Engineer: The target is glutaredoxin from Pseudomonadota: MTDNRPTSFPETVLNTTENGATPPEITVYTSAICGYCVAAKQFLKTQGLEWTEVRIDLDPDARQRMVEQTRRTSVPQIFVGQTHVGGYDDMMALHRKGGFLPLLEGAARE

The starting minibinder is: GPSYKEQIVDAMPDELKDIMKNYLNDEGLIKSMDLEFFKDILKDYVDESIEEVVKDPKLIKKYKKKIYKIIKNIQ

Co-folded model of the target and the binder:
């Protein structure tokens, strides 16, 4: 079993995205003192999901990568695997349409 | 008497009062939530923000205790 995941995303949790069906990594870009960041993390918690938090206020390279990948300068930004979900409002809109949780199943097949 | 929003802002450390006031007046965030979910988010936001700016553990505890009482009583 080999892990050959792309290096374009932060990898700070144990991730077994090899040939088995494993849950995709959720990454949340945040900063200190960010109410929508708190709201996003609480939502994930209510869904029983784990995530990797990337503090862009502490990591200028991560901030640059977030801006390049999303064309957004604001936090939070949520990724499921390589899929950019968007900010808190985007995630909640996707969830209301029933599209968020199925994304977690699909992204595991990269 | 004062609203829960005014009570929380008054109880926050000085350097966080304006930030908390703006947060509590953000109608987009608050309108989309049930009350208990909002209270949980608010507790976490208070925790994270106070811990970022206040370093004395005893003072942190004092702020949290006072503010948690206010949050508990939100209707």
């Amino acid at each position: 079993m080999t892990d050959n995941r792309p290096t374009s995303f932060p990898e700070t949790v144990l991730n077994t995205t090899e040939n088995g069906a494993t849950p995709p990594e959720i990454t949340v870009y945040t900063s200190a003192i960010c109410g929508y960041c708190v709201a996003a993390k609480q939502f994930l918690k209510t869904q029983g999901l784990e995530w990797t938090e990337v503090r862009i206020d502490l990591d200028p390279d991560a901030r640059q990568r977030m801006v390049e990948q999303t064309r957004r300068t604001s936090v939070p930004q949520i990724f499921v695997g390589q899929t950019h979900v968007g900010g808190y409002d985007d995630m909640m809109a996707l969830h209301r349409k029933g599209g968020f949780l199925p994304l977690l199943e699909g992204a595991a097949r990269e | 008497g004062p609203s829960y929003k005014e009570q929380i802002v008054d109880a926050m450390p000085d350097e966080l009062k304006d930030i908390m006031k703006n947060y509590l007046n953000d109608e987009g965030l608050i309108k989309s939530m049930d009350l208990e979910f909002f209270k949980d988010i608010l507790k976490d936001y208070v925790d994270e923000s106070i811990e970022e700016v206040v370093k004395d553990p005893k003072l942190i505890k004092k702020y949290k205790k006072k503010i948690y009482k206010i949050i508990k009583n939100i209707q």

Analyst: Every structure and binding outcome here is predicted rather than measured.

Engineer: Does the binder gain or lose affinity with I41E?

Analyst: It loses a great deal of predicted affinity. Binder Ile41, in helix 4, rests against target Ala39 and Gln42, while the glutamate variant cannot be placed reliably. Burying a charge there is probably costly.

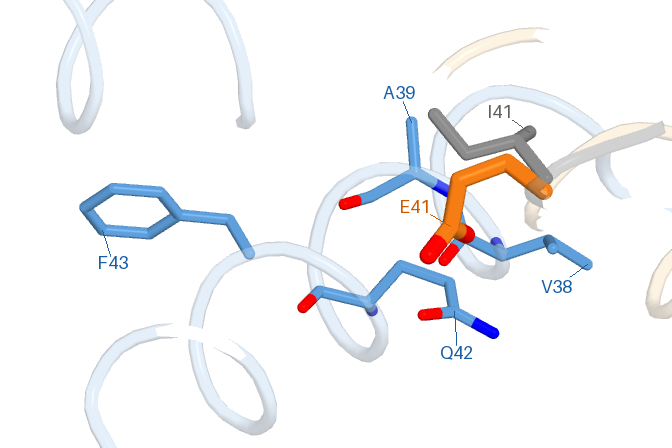
I41E overlaid on the earlier pose, with the old side chain gray, the new one orange, and target Val38, Ala39, Gln42 and Phe43 blue. Throughout, dashed lines are the polar contacts of just the one model drawn; the description keeps to bonds found in a majority of the models.

Engineer: Suppose we make Y23F+G28K. Gain, loss or no real change?

Analyst: A predicted gain, and both swaps carry forward. In binder helix 2, Phe23 covers target Gly35 as tyrosine did, while position 28, in helix 3, has no lasting contact before or after. Shedding the hydroxyl or steadying the helix could help, but neither swap is isolated.

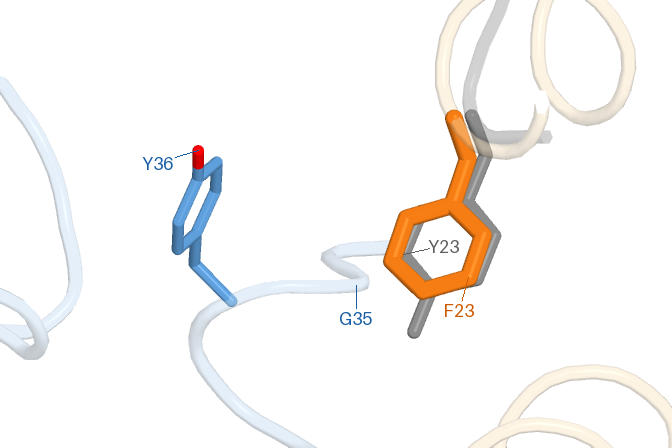
Y23F beside target Gly35 and Tyr36.

Engineer: Does Y45L weaken or strengthen binding?

Analyst: It weakens predicted binding. Binder Tyr45, in helix 4, spans target Ile33, Cys34, Gly35 and Val38. Leucine misses Cys34, suggesting that a flat ring covers this patch better.

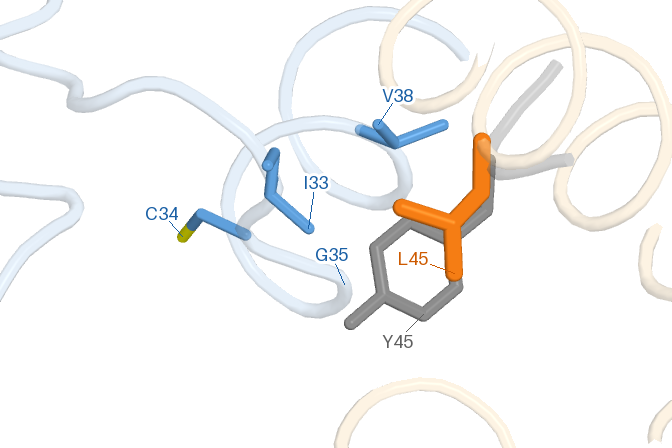
Y45L with target Ile33, Cys34, Gly35 and Val38.

Engineer: Will the target be bound less tightly after Y45W?

Analyst: Yes, less tightly, by prediction. Tryptophan keeps target Ile33 and Gly35 but loses Cys34 and Val38, so the ring's size and shape seem to matter too.

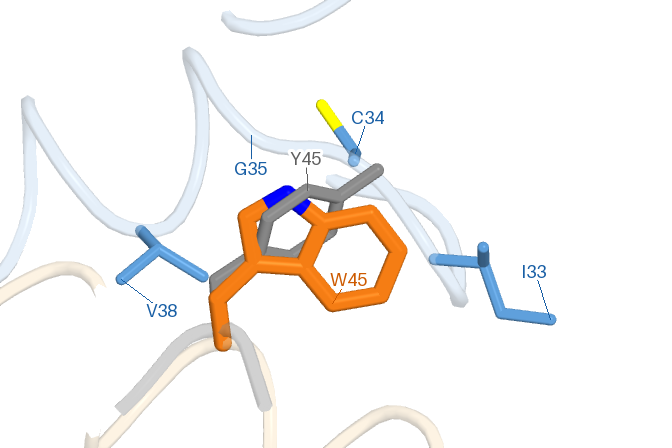
Y45W with target Ile33, Cys34, Gly35 and Val38.

Engineer: Is L16V an upgrade over the best design so far?

Analyst: No, it's a large predicted downgrade. Binder Leu16, in helix 2, leans on target Ile33. Valine only grazes it, probably for lack of reach, and binder Ser49 loses its contact with Ile33 as well.

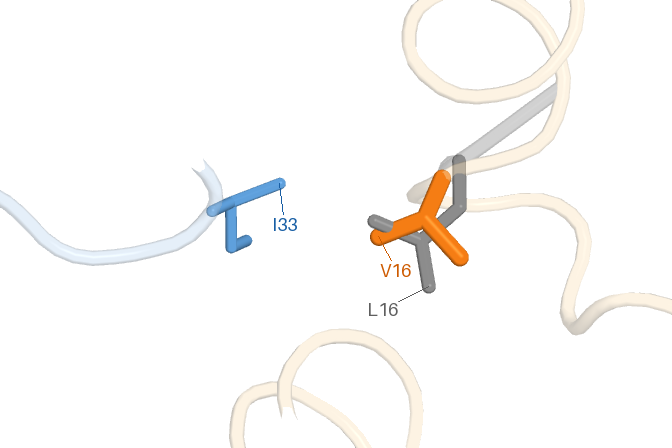
L16V beside target Ile33.

Engineer: Does F23L gain or lose affinity?

Analyst: Predicted affinity falls steeply. Binder Phe23 lies over target Gly35, and with leucine no dependable complex emerges. Glycine leaves the backbone exposed, which may suit a flat ring better than a branched chain.

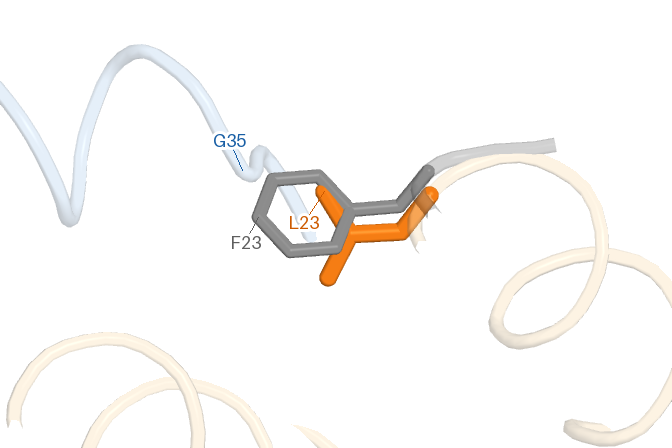
F23L beside target Gly35.

Engineer: Say we introduce F37Y+D44N+E52K. Gain, loss or no real change?

Analyst: A large predicted loss. These binder helix 4 positions start with Phe37 against target Gln42, Phe43 and Thr46, Asp44 hydrogen-bonded to target Gln42, and Glu52 against target Ala32 and Ile33. The variant's placement is uncertain, so the contacts identify no culprit.

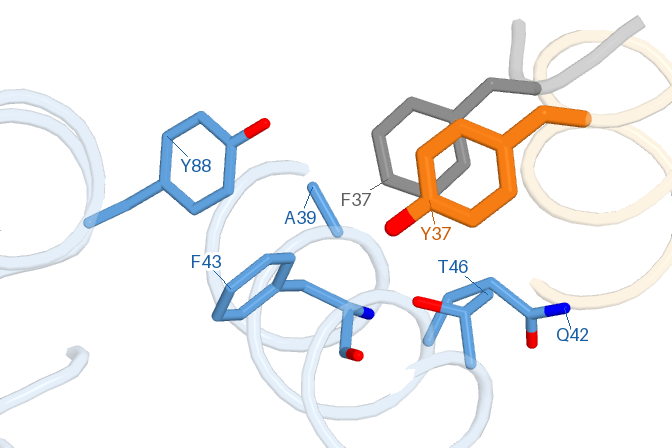
F37Y with target Gln42, Phe43 and Thr46.

Engineer: Does S49T weaken or strengthen binding?

Analyst: It weakens modelled binding. Serine and threonine at this binder helix 4 position both touch target Ile33, so the contacts don't explain the drop.

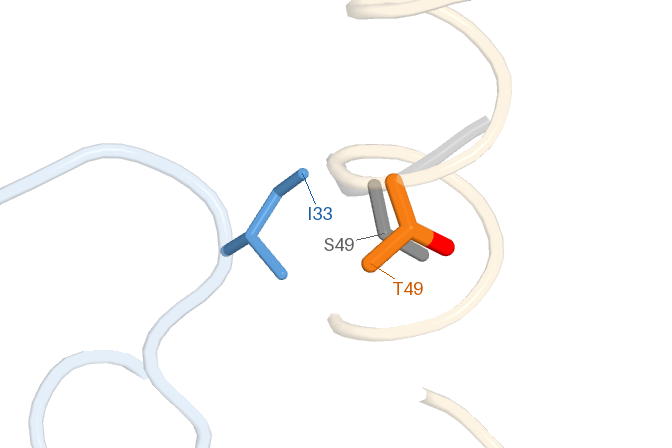
S49T beside target Ile33.

Engineer: Will E48F loosen the hold on the target?

Analyst: Yes, the predicted hold is much looser. Binder Glu48, in helix 4, forms a salt bridge with target Lys41. Phenylalanine gives up the charge and finds no stable contact in return, a likely source of the loss.

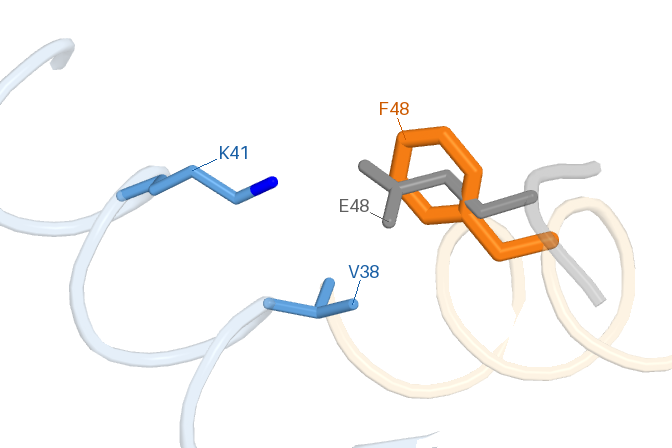
E48F with target Val38 and Lys41.

Engineer: Is L16F+I19L+D40L an upgrade?

Analyst: No, it's a severe predicted downgrade. Binder Leu16 and Ile19, in helix 2, both meet target Ile33, while Asp40, in helix 4, brushes target Gln42. The variant has no trustworthy bound arrangement. A poorer fit around Ile33 is plausible, but any of the swaps could contribute.

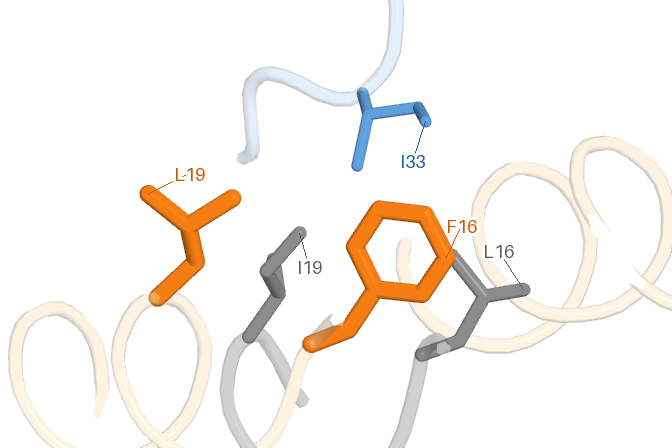
L16F+I19L around target Ile33.

Engineer: Does L16F+D26I+D40Y gain or lose affinity?

Analyst: It is expected to lose heavily, and where it would sit is unclear. Besides altering the binder residues next to target Ile33 and Gln42, it replaces binder Asp26, a loop residue hydrogen-bonded to target Tyr36. Isoleucine's side chain cannot make such a bond, which may be part of the cost.

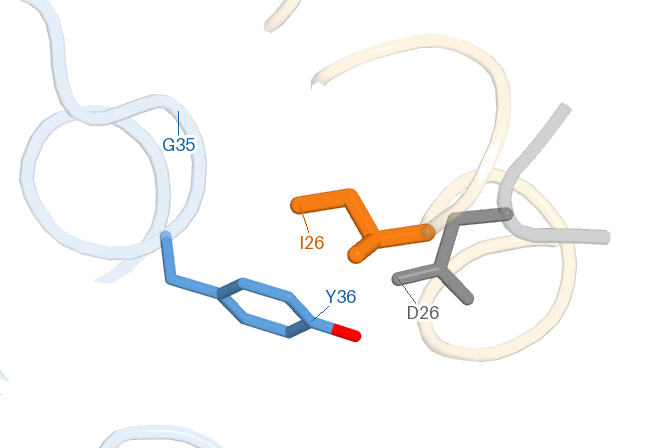
D26I overlaid on the earlier pose, beside target Gly35 and Tyr36.

Engineer: Suppose the binder carries S49W. Gain, loss or no real change?

Analyst: A large computed loss. The binder's small Ser49 fits against target Ile33, and tryptophan leaves no convincing complex. Since threonine also ranks lower, space there may be tight.

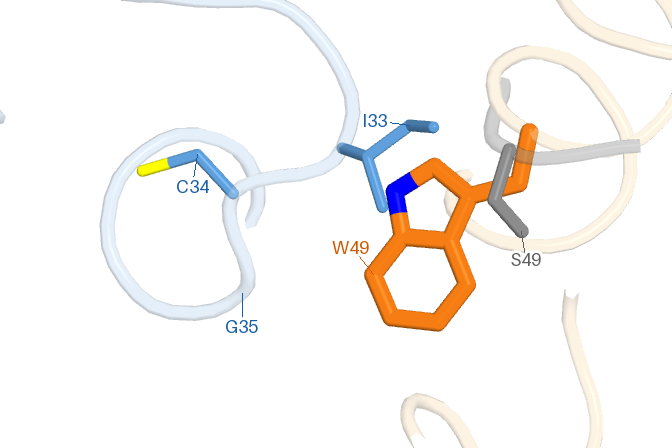
S49W with target Ile33, Cys34 and Gly35.

Engineer: Does L16F+F23M+D26A weaken or strengthen binding?

Analyst: It greatly weakens predicted binding, with no settled placement. The binder gains bulk beside target Ile33 and gives up both the ring over target Gly35 and the aspartate bonded to target Tyr36. L16F recurs in poor variants, but always with other swaps, so its own effect is unknown.

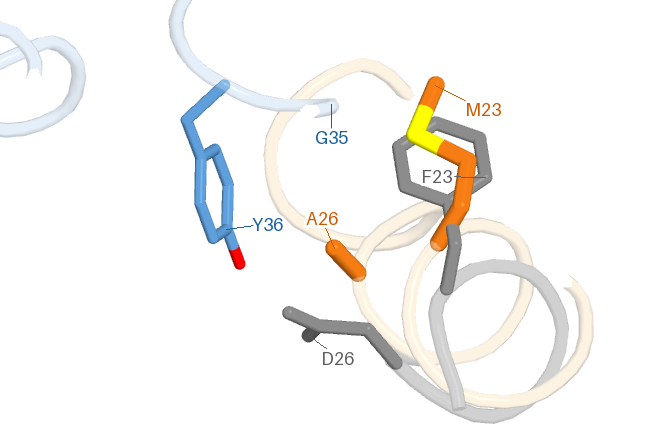
F23M+D26A with target Gly35 and Tyr36.

Engineer: Will the target be bound less tightly after F37Q+D44T+E48D?

Analyst: No, more tightly in the prediction, making this the best design so far. Binder Gln37 only skims target Thr46, losing phenylalanine's broad contact. Binder Thr44 trades the hydrogen bond to target Gln42 for contact with target Val38, which binder Tyr45 releases. Binder Asp48 loses the salt bridge and just reaches target Ala32 and Val38. Threonine's methyl group may suit the nonpolar valine, but the contacts don't clearly explain the gain.

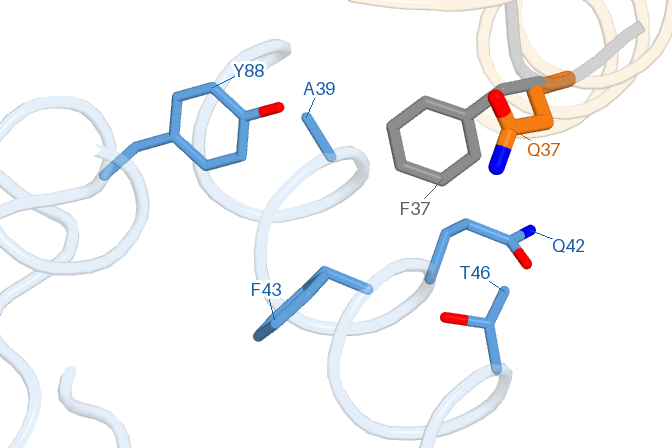
F37Q with target Gln42, Phe43 and Thr46.

Engineer: Is L29I+Y45F an upgrade on that?

Analyst: No, it's a predicted sideways move and isn't kept. Binder Leu29, in helix 3, touches target Tyr36 and Tyr88, while isoleucine keeps only Tyr36. Binder Phe45 retains target Ile33, Cys34 and Gly35, suggesting that the ring matters more than the hydroxyl.

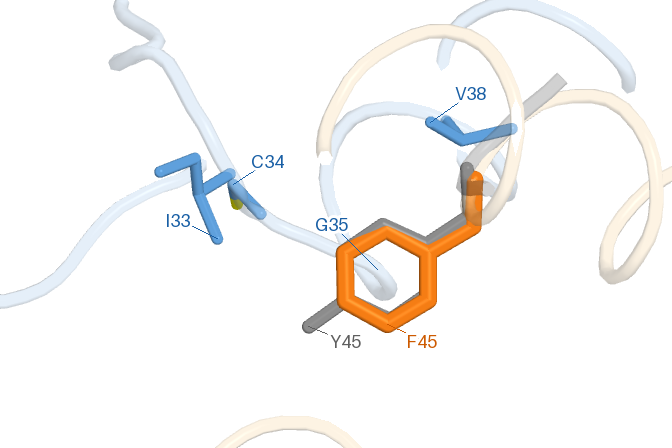
Y45F with target Ile33, Cys34, Gly35 and Val38.

Engineer: Does D26E+Y45R+E52A gain or lose affinity?

Analyst: Computed affinity drops sharply, and no reliable arrangement remains. The swaps lengthen the binder side chain bonded to target Tyr36, put a charge where a ring covers target Ile33 through Gly35, and trim binder Glu52 beside target Ala32 and Ile33. Any relief from removing that glutamate's charge near target Asp57 is apparently outweighed.

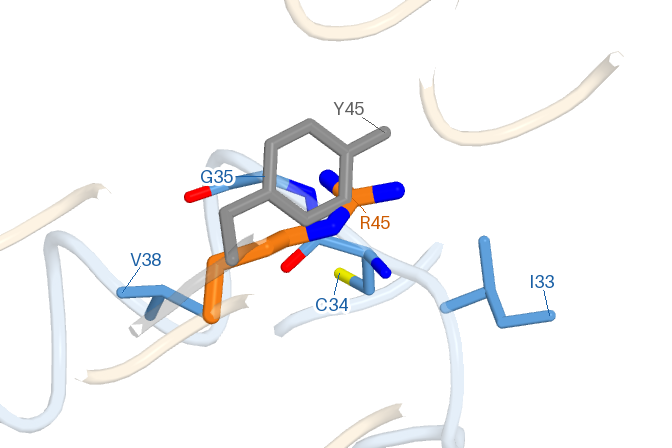
Y45R with target Ile33, Cys34, Gly35 and Val38.

Engineer: Say we make I41V. Gain, loss or no real change?

Analyst: A predicted gain, and it carries forward. Binder Val41 touches target Val38, Ala39 and Gln42 just as isoleucine did, although binder Leu16 loses contact with target Ile33. The contacts leave the gain unexplained, though a smaller nonpolar group may sit more comfortably against the target helix.

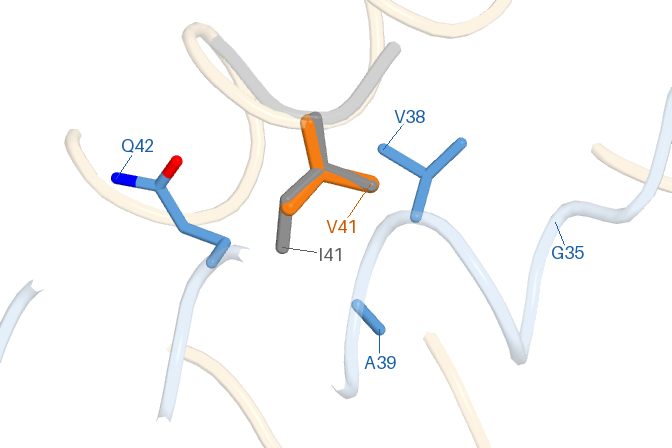
I41V with target Gly35, Val38, Ala39 and Gln42.

Engineer: Does Q37F weaken or strengthen binding?

Analyst: It strengthens predicted binding and is kept. Binder Gln37 now has no persistent contact, whereas phenylalanine lies against target Gln42, Phe43 and Thr46. Target Gln42 also gains a hydrogen bond with binder Asp40 and contact with binder Thr44. In exchange, binder Ser32 loses its hydrogen bond to target Tyr88, and binder Val41 leaves target Val38. This suggests that the earlier triple swap improved despite F37Q.

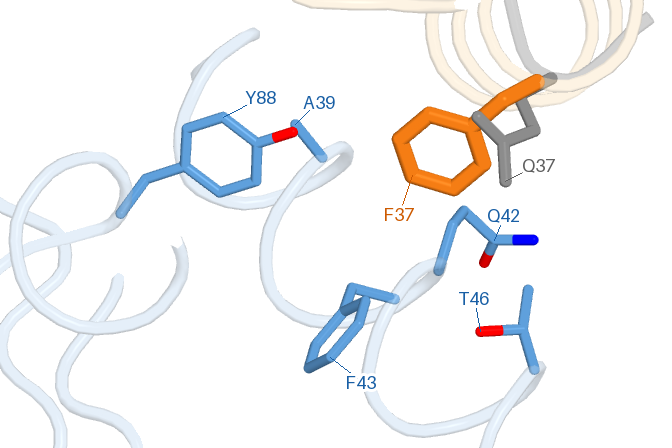
Q37F with target Gln42, Phe43, Thr46 and Tyr88.

Engineer: Will the target be held less tightly after D48W?

Analyst: Yes, far less tightly, by prediction. Binder Asp48 hardly reaches target Val38, while tryptophan presses against target Val38 and Lys41, so the added contact doesn't account for the result. As with E48F, an aromatic replaces an acid, suggesting that negative charge or modest size suits this spot.

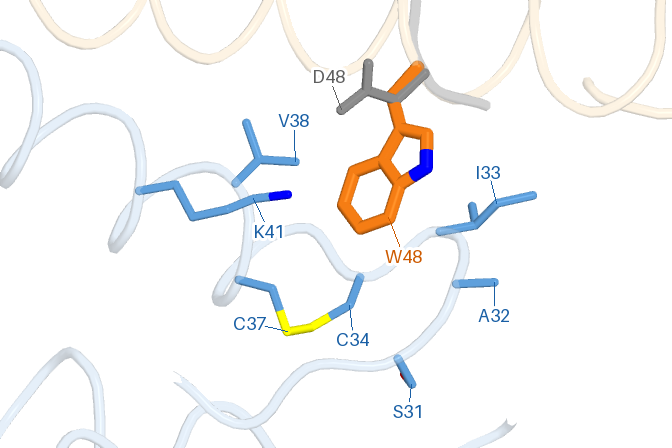
D48W with target Ala32, Ile33, Val38 and Lys41.

Engineer: Which design ranks best overall?

Analyst: The one carrying Y23F+G28K+I41V+D44T+E48D, with Phe37 restored. It is predicted to bind far better than the start, with a confidently modelled interface.

Its sequence is: GPSYKEQIVDAMPDELKDIMKNFLNDEKLIKSMDLEFFKDVLKTYVDDSIEEVVKDPKLIKKYKKKIYKIIKNIQ

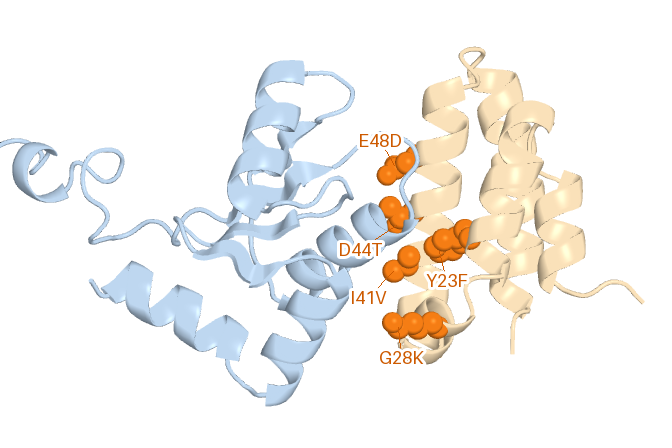
The final complex, with the target pale blue, the binder pale orange and the side chains that differ from the start as orange spheres.

Engineer: What does this target want from a binder?

Analyst: The predictions favor close, largely nonpolar cover over the target's Ile33 loop and the helix that follows. That means six-membered rings at binder position 23 over target Gly35, at 45 across target Ile33 through Gly35, and at 37 against target Gln42, Phe43 and Thr46. Binder Ile19 supplies an aliphatic contact with target Ile33, as Leu29 does with target Tyr36 and Tyr88. The binder's compact Val41 and Thr44 fit the target helix, and its Asp26 and Asp40 hydrogen-bond to target Tyr36 and Gln42, respectively.

On the binder, the predictions also favor leucine over valine at 16, an acid at 48 and a small serine at 49. They argue against glutamate at 41, leucine in place of the rings at 23 or 45, tryptophan at 45, aromatics at 48 and extra bulk at 49.